The target was the ThiamineS protein from Eubacteriales.

Target sequence: MQIKIKVTGLLTEYFPVGKGILPLHIEKPLTIKEILKLIPLSHELVMTVLVNGQRQDLSYIPPDEAEIVLISPLAGG

Starting antibody Fv, each chain numbered sequentially: VH: EVQLVQSGAEVKKPGSSVKVSCKASGGSFRKYQYSWVRQAPGQGLEWMGAIFLILESENYAQKFQGRVTITADESTSTAYMELSSLRSEDTAVYYCARARKLGSVFEYWGQGTLVTVSS VL: NFMLTQPHSVSESPGKTVTISCTRSSGNIGDYYLQWYQQRPGSAPTTVIYEDTKRPSGVPDRFSGSIDSSSNSASLTISGLKTEDEADYYCQSYESNYATIIFGGGTKLTVL

Here is the predicted structure of the unmutated complex.
Amino acid sequence: MQIKIKVTGLLTEYFPVGKGILPLHIEKPLTIKEILKLIPLSHELVMTVLVNGQRQDLSYIPPDEAEIVLISPLAGG
Amino acid sequence: EVQLVQSGAEVKKPGSSVKVSCKASGGSFRKYQYSWVRQAPGQGLEWMGAIFLILESENYAQKFQGRVTITADESTSTAYMELSSLRSEDTAVYYCARARKLGSVFEYWGQGTLVTVSS
Amino acid sequence: NFMLTQPHSVSESPGKTVTISCTRSSGNIGDYYLQWYQQRPGSAPTTVIYEDTKRPSGVPDRFSGSIDSSSNSASLTISGLKTEDEADYYCQSYESNYATIIFGGGTKLTVL
């Protein structure tokens, strides 16, 4: 199953820009909290999570092909 | 000029641990990813893991999970790699390498640290 | 995990063109940045190609990188071969989250 992760704000300085979205393949449905453990980013740096444009909890299980947008309290100026 | 200066060569017995240091110059230590890459004699490059302080993350290659610990001391701009339960197969040159961000190339490499594991 | 497979060695004459392949075993090679390093004996690696096709300052334009999605492979092409190009070459890419870094097995280039 495929998940696409997009970062915003100051996080964009530390993630690859030219590929845009972080594609993530997972073998089974996972919560957002479990998905965030698979990327090189502490979930404590994530203020808000949007899944297909809708705000969701860390316990939410996104569907296949979901786009996850991570919003950090470290907003870019 | 950015430099990564590693600690000196070490000779270790099987079953022991080694800790290699990598001191970075050039400032902004917490804003860069520091990886450890090893190379056994006559063999290829093998990534072991990385630390990225500003992202509060540490990541390890599955092969080394449970045996390697990567740490950093921001006040001294020094990254560390500790490998435990050493075996003869761990004889290698250990490099630290710096990347500007995730997915970027290793622009800077340390000089390498030879670790020899022998009885 | 995935693998990046390179030929163990390639050789070619000065002035000719050589291509070194790097084939990804799973996932799409075009989804992640791919880097190429040159390494001479006793030295740390140096970058010759980054972000699939880009050359760092100081790397001559006879070095070029490309991606072939149909074969799931990358290529390093060196034209106008010089004896100084004799070295080991490694490709390097990422797992699906950029957290895990994988090197290819390496290719020894001999310039005869």
């Amino acid at each position: 199953m495929q998940i696409k992760i997009k970062v915003t704000g100051l996080l964009t300085e530390y993630f690859p820009v030219g590929k845009g979205i972080l594609p993530l393949h997972i073998e089974k449905p996972l919560t957002i909290k479990e998905i965030l453990k698979l990327i090189p980013l502490s979930h404590e740096l994530v203020m808000t999570v949007l899944v297909n444009g809708q705000r969701q909890d860390l316990s939410y299980i996104p569907p296949d092909e979901a786009e996850i947008v991570l919003i950090s309290p470290l907003a870019g100026g | 000029e950015v430099q990564l200066v590693q600690s000196g060569a070490e000779v270790k017995k099987p079953g022991s641990s080694v800790k290699v240091s990598c001191k970075a110059s050039g400032g902004s230590f917490r804003k860069y990813q520091y990886s450890w890459v090893r190379q056994a004699p006559g063999q290829g490059l093998e990534w072991m893991g990385a630390i990225f302080l500003i992202l509060e993350s540490e990541n390890y290659a599955q092969k080394f999970q449970g045996r390697v610990t990567i740490t950093a001391d921001e006040s001294t701009s020094t990254a560390y790699m500790e490998l435990s339960s050493l075996r003869s197969e761990d004889t290698a040159v250990y490099y630290c390498a710096r990347a500007r961000k995730l997915g970027s190339v290793f622009e800077y490499w340390g000089q390498g640290t030879l670790v020899t594991v022998s009885s | 995990n995935f693998m990046l497979t390179q030929p163990h060695s390639v050789s070619e004459s000065p002035g000719k063109t050589v291509t070194i392949s790097c084939t990804r075993s799973s996932g799409n090679i075009g989804d992640y940045y791919l880097q190429w390093y040159q390494q001479r004996p006793g030295s740390a690696p140096t970058t010759v190609i980054y972000e699939d096709t880009k050359r760092p300052s100081g790397v001559p334009d006879r070095f070029s990188g490309s991606i072939d999605s149909s074969s799931n492979s990358a290529s390093l092409t060196i034209s106008g071969l010089k004896t100084e190009d004799e070295a080991d070459y490694y490709c390097q890419s990422y797992e699906s989250n950029y957290a895990t870094i994988i090197f290819g097995g390496g290719t020894k280039l001999t310039v005869l």

All structures and effects on binding were computed predictions, not measurements.

## Candidate 1: light S96L

The substitution S96L in light CDR3 was predicted to improve binding. Serine had only grazed target L22 through H25, whereas leucine packed against target I5, F15, L22 and I39. Neighboring light N97 gained a hydrogen bond to the target H25 backbone, although heavy L55 and S57 each lost one to the target. Covering the hydrophobic patch probably outweighed those losses. This candidate became the current lead.

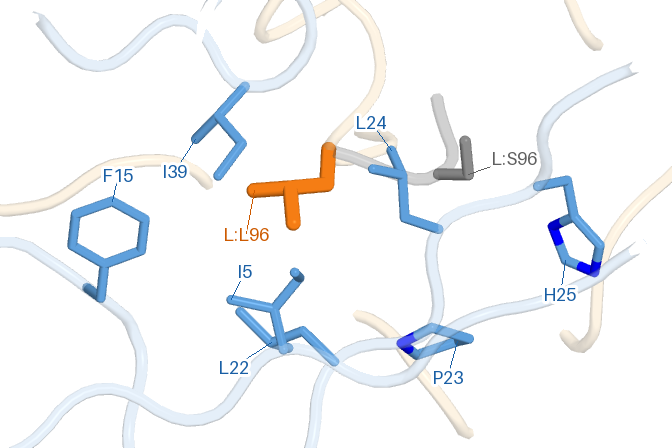
Light S96L, with the old side chain gray, the new one orange, and target residues including I5, F15, L22 and I39 blue. Here and below, any dashes link polar atoms that lie close in one sampled model; some don't hold up in repeat predictions, and the text doesn't count them.

## Candidate 2: light L96V

Shortening the same side chain with light L96V ranked worse. Valine kept target I39 but lost I5, F15 and L22, and contacts regained by the heavy chain did not compensate. The position seemed to need reach as well as hydrophobicity, and leucine stayed.

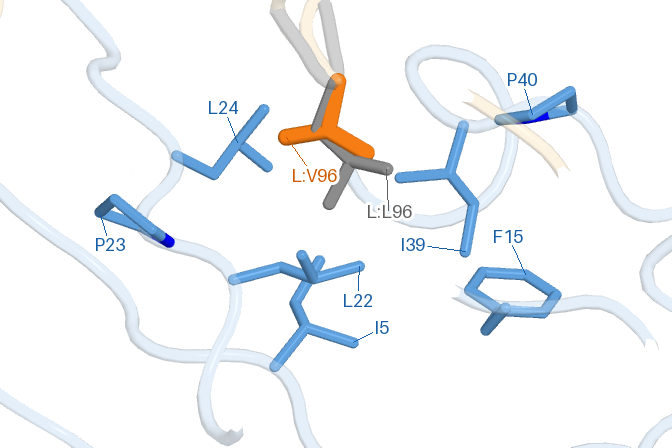
Light L96V beside target I5, F15, L22 and I39.

## Candidate 3: heavy F52D

F52D, in heavy CDR2, brought a large predicted loss and was discarded. Phenylalanine had rested against target Y14, while aspartate made no lasting contact. Heavy L55 also lost target F15. A short, charged side chain was probably a poor replacement for a ring beside this aromatic surface.

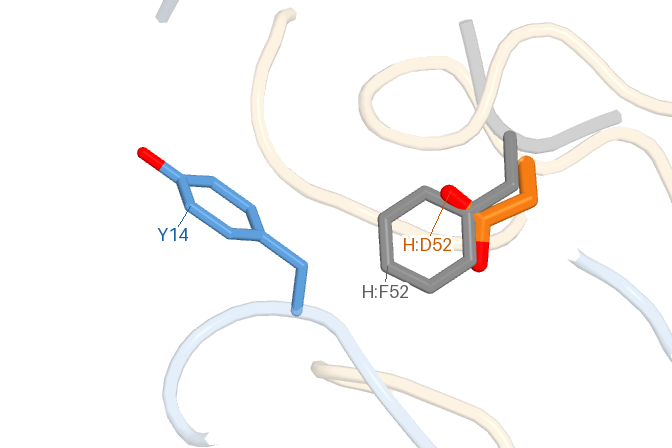
Heavy F52D beside target Y14.

## Candidate 4: light Y94L

In light CDR3, Y94L was predicted to be neutral. Neither residue touched the target consistently, which may explain the tolerance. Light L96 lost its contact with target F15 at no evident cost. The current lead was unchanged.

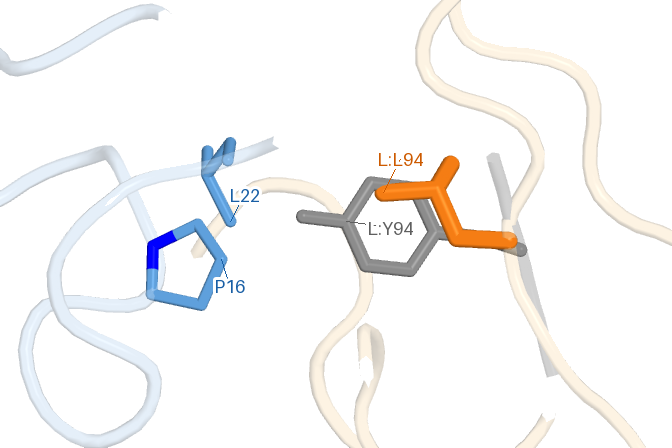
Light Y94L with target P16 and L22.

## Candidate 5: light Y32W

The candidate carrying Y32W in light CDR1 ranked better. Tyrosine had lain against target P23 and hydrogen-bonded to its backbone. Tryptophan gave up that bond but spread across target P16, L22 and P23, nonpolar side chains that plausibly suited its broader ring. Heavy L55 also recovered its backbone hydrogen bond with target S42. Light W32 joined L96 in the current lead.

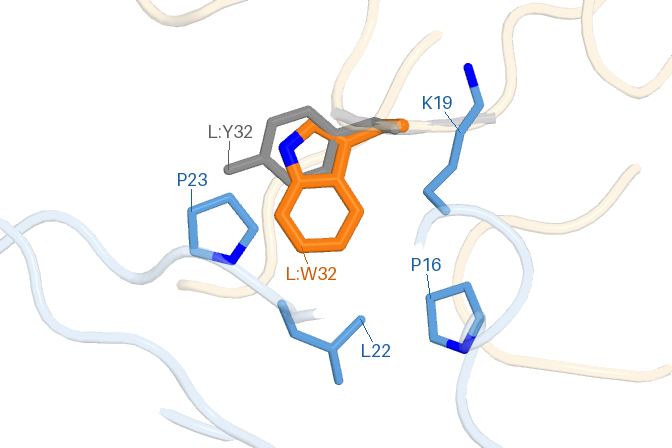
Light Y32W among target P16, K19, L22 and P23.

## Candidate 6: light Y33E

At the next position, light Y33E left the ranking about the same and was not kept. Tyrosine had contacted target P16 and K19 and hydrogen-bonded to the G18 backbone. Glutamate merely brushed K19, despite their opposite charges. A new hydrogen bond from the light W32 backbone to target K19 may have offset the losses.

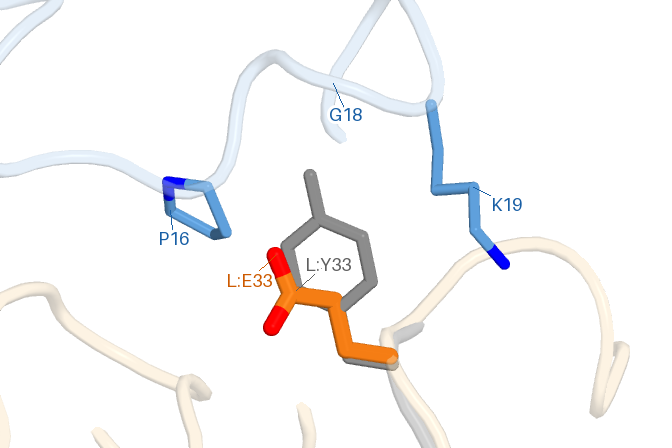
Light Y33E near target P16, G18 and K19.

## Candidate 7: light A99G

Removing a methyl group with A99G in light CDR3 gave a predicted gain. Alanine had packed against target P40, while glycine only skimmed L38 and P40, so the direct contacts did not explain the result. Glycine's flexibility may have let the interface settle differently: heavy S57 regained its hydrogen bond to the target P40 backbone, though heavy E56 and light L96 lost contacts. The current lead now carried light W32, L96 and G99.

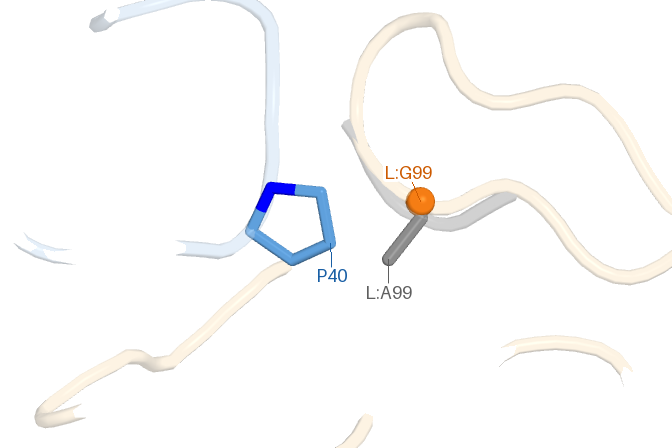
Light A99G beside target P40.

## Candidate 8: heavy F52W

Heavy F52W was predicted to impair binding severely. Tryptophan still met target Y14, but heavy L55 lost target F15, as it had with aspartate at position 52. That change alone hardly explained so large a drop. Both results suggested that phenylalanine's particular size helped seat the loop, and it was retained.

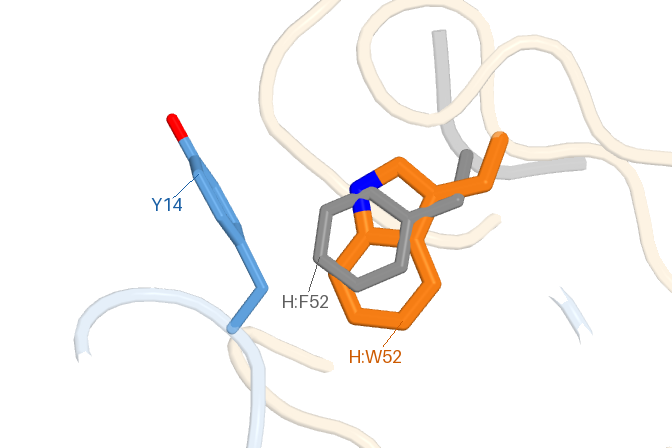
Heavy F52W next to target Y14.

## Candidate 9: heavy L102R

With L102R in heavy CDR3, the design ranked far worse and was set aside. Leucine had formed a backbone-to-backbone hydrogen bond with target Y14 and nestled against F15 and P40. Arginine lost these interactions and made only glancing contacts along target T12 through V17. Its long, charged side chain probably could not occupy the same nonpolar site.

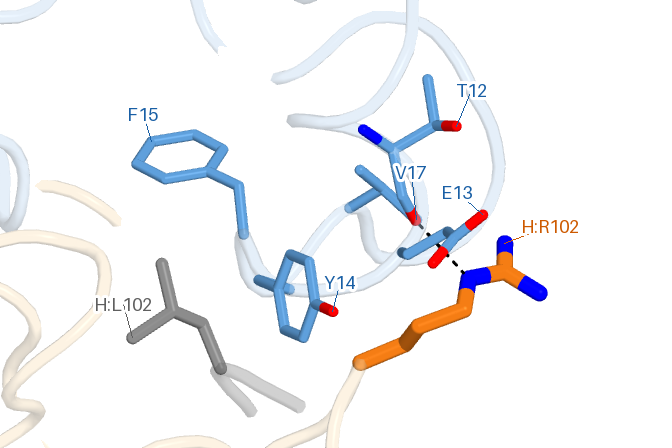
Heavy L102R, with the old binder laid onto the new pose, near target T12, E13, Y14, F15 and V17.

## Candidate 10: heavy L55Y

L55Y in heavy CDR2 was predicted to be strongly deleterious. Tyrosine kept target Y14 and L41 and reached L45, but lost leucine's contact with F15 and its backbone hydrogen bond with S42. Heavy S57 also lost its bond to target P40, suggesting that the bulkier ring displaced the loop. The current lead kept leucine.

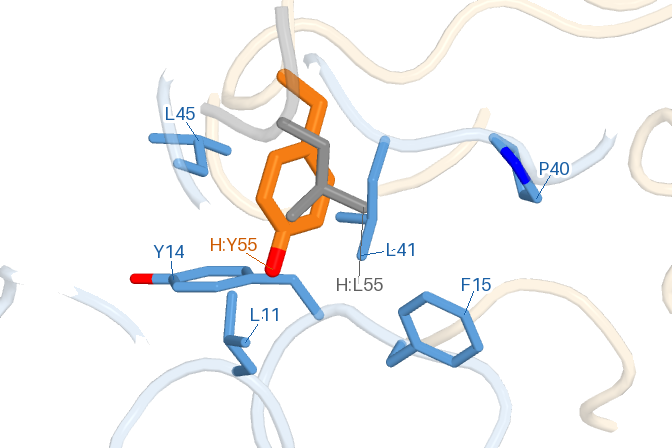
Heavy L55Y among target Y14, F15, L41 and L45.

## Candidate 11: heavy G103N

G103N in heavy CDR3 ranked worse and was dropped. Glycine had made no stable target contact. Asparagine reached target P16, but light W32 lost its own contact with that proline. Trading an aromatic ring for a polar amide there was probably unfavorable.

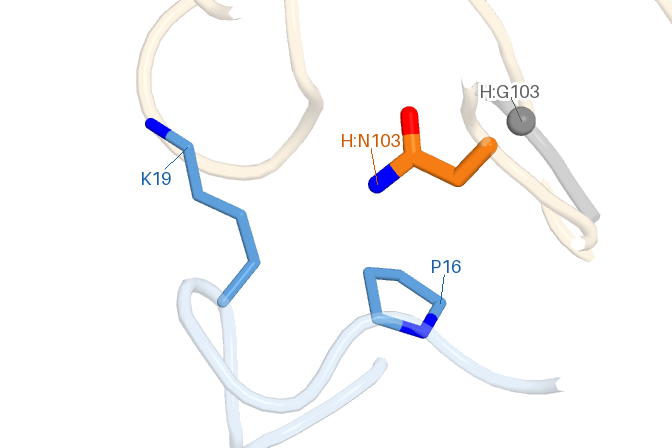
Heavy G103N with target P16 and K19.

## Candidate 12: heavy E56I

The heavy CDR2 substitution E56I was predicted to be harmless, but offered no gain. Both side chains lay against target S42 and L45. Isoleucine removed a negative charge near target E44, so any repulsion there had apparently cost little. Glutamate remained.

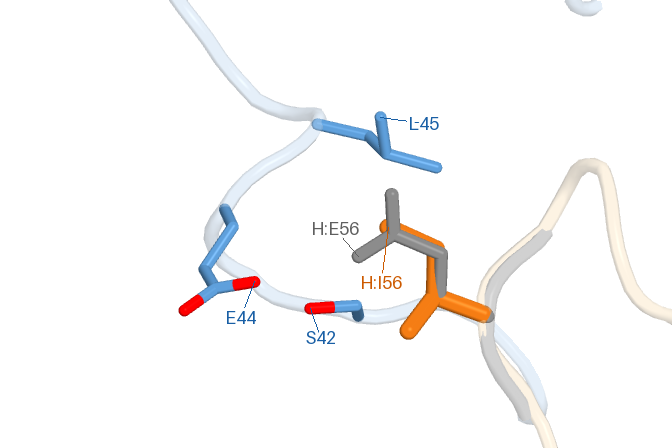
Heavy E56I beside target S42, E44 and L45.

## Candidate 13: heavy K31R

K31R in heavy CDR1 ranked level with the current lead and was not adopted. Lysine had scarcely reached target Y14, whereas arginine both packed against it and hydrogen-bonded to it. The added bond may only have replaced one that water could supply.

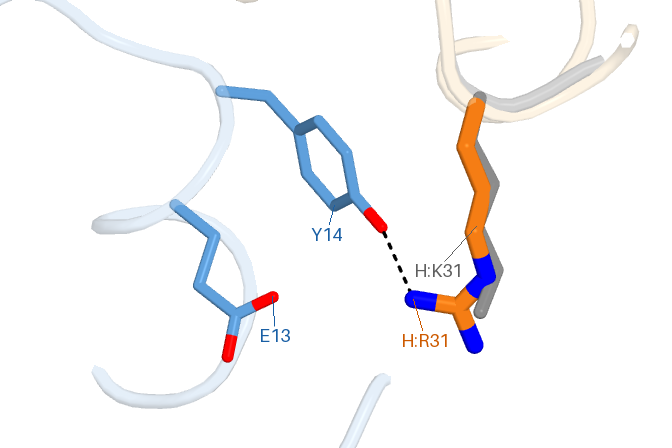
Heavy K31R near target E13 and Y14.

## Candidate 14: light Y98F

Predicted binding held steady with Y98F in light CDR3. Phenylalanine preserved both the packing against target L38 and the hydrogen bond between their backbones. The hydroxyl therefore seemed dispensable, though the current lead kept tyrosine.

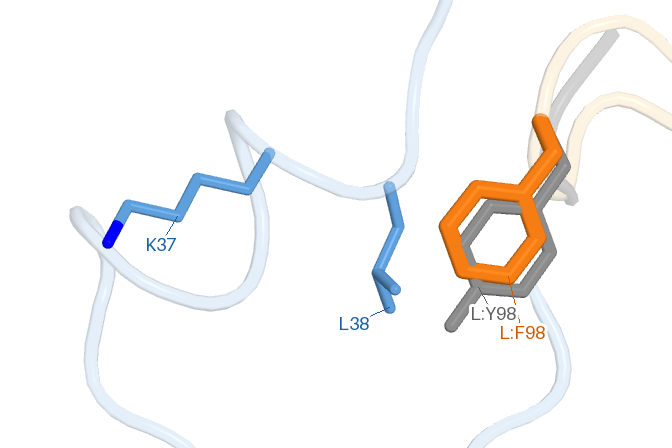
Light Y98F beside target K37 and L38.

## Candidate 15: heavy E56R

Reversing a charge with heavy E56R was predicted to be neutral. Arginine retained the contacts with target S42 and L45 and added a salt bridge to E44. Acidic, nonpolar and basic residues had now ranked alike here, perhaps because solvent screened the charges. The substitution was not carried forward.

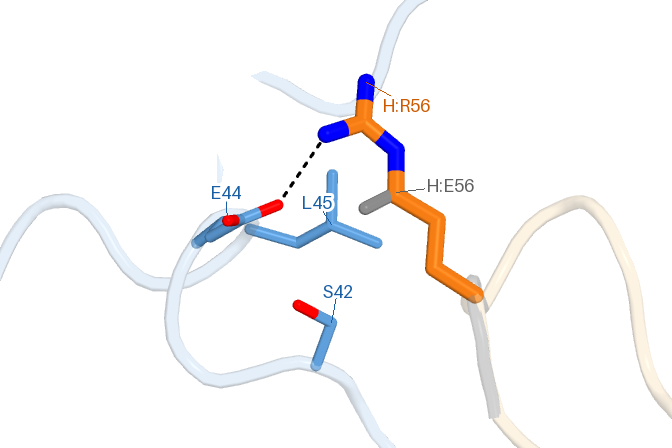
Heavy E56R with target S42, E44 and L45.

## Candidate 16: heavy L102D

Heavy L102D produced a large predicted loss and was rejected. The complex could not be modelled reliably, so no new contacts could be assigned. Together with the arginine result, this suggested that the site by target F15 and P40 favored a hydrophobic residue over either charge.

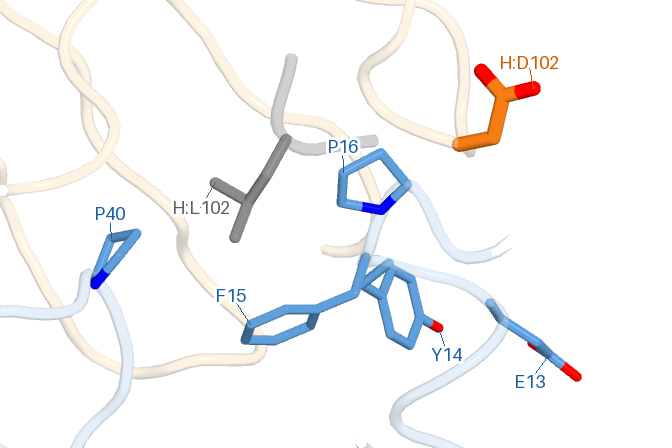
Heavy L102D, laid onto the earlier design's pose, near target Y14, F15 and P40.

## Candidate 17: light Y98K

Light Y98K made no appreciable difference to the ranking. Lysine lost tyrosine's packing against target L38 but kept the backbone hydrogen bond. All three residues tried here shared that bond, so the main chain probably mattered more than the side chain. The current lead stood.

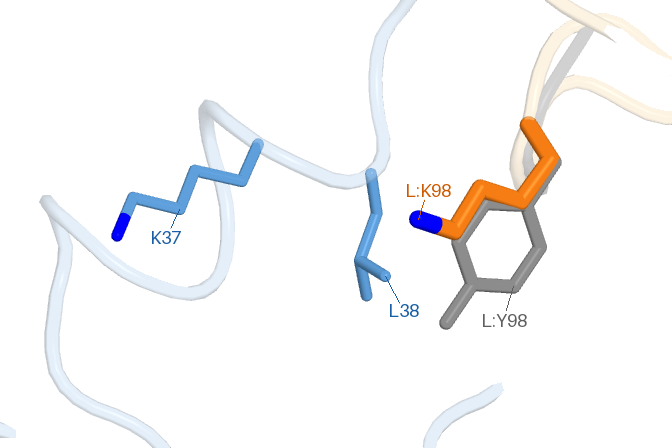
Light Y98K near target K37 and L38.

## The final design

Candidate 7, combining light Y32W, S96L and A99G, was the best overall. It ranked far better than the starting design, and its interface was predicted with confidence.

Final sequence: VH: EVQLVQSGAEVKKPGSSVKVSCKASGGSFRKYQYSWVRQAPGQGLEWMGAIFLILESENYAQKFQGRVTITADESTSTAYMELSSLRSEDTAVYYCARARKLGSVFEYWGQGTLVTVSS VL: NFMLTQPHSVSESPGKTVTISCTRSSGNIGDWYLQWYQQRPGSAPTTVIYEDTKRPSGVPDRFSGSIDSSSNSASLTISGLKTEDEADYYCQSYELNYGTIIFGGGTKLTVL

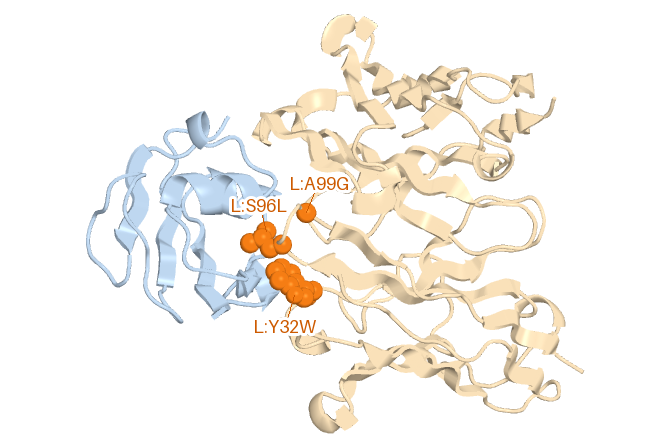
The final complex, with the target pale blue, the binder pale orange, and side chains that differ from the start as orange spheres.

## What the predictions favored

The predictions favored nonpolar side chains of well-matched size. On the light chain, that meant leucine at 96, reaching target I5, L24 and I39, and tryptophan at 32, covering target P16, L22 and P23. Glycine was preferred to alanine at light 99 and to asparagine at heavy 103.

On the heavy chain, F52, L55 and L102 appeared to carry the interface around target Y14, F15, P40 and L41. The main changes to avoid were a charge at 102, an acid at 52, and larger rings at 52 or 55.

Heavy 31 and 56 and light 33, 94 and 98 tolerated the substitutions tried. Neither an extra hydrogen bond at heavy 31 nor a salt bridge at heavy 56 improved predicted binding, so fit against the target's hydrophobic surface seemed to matter more than added polar side-chain contacts.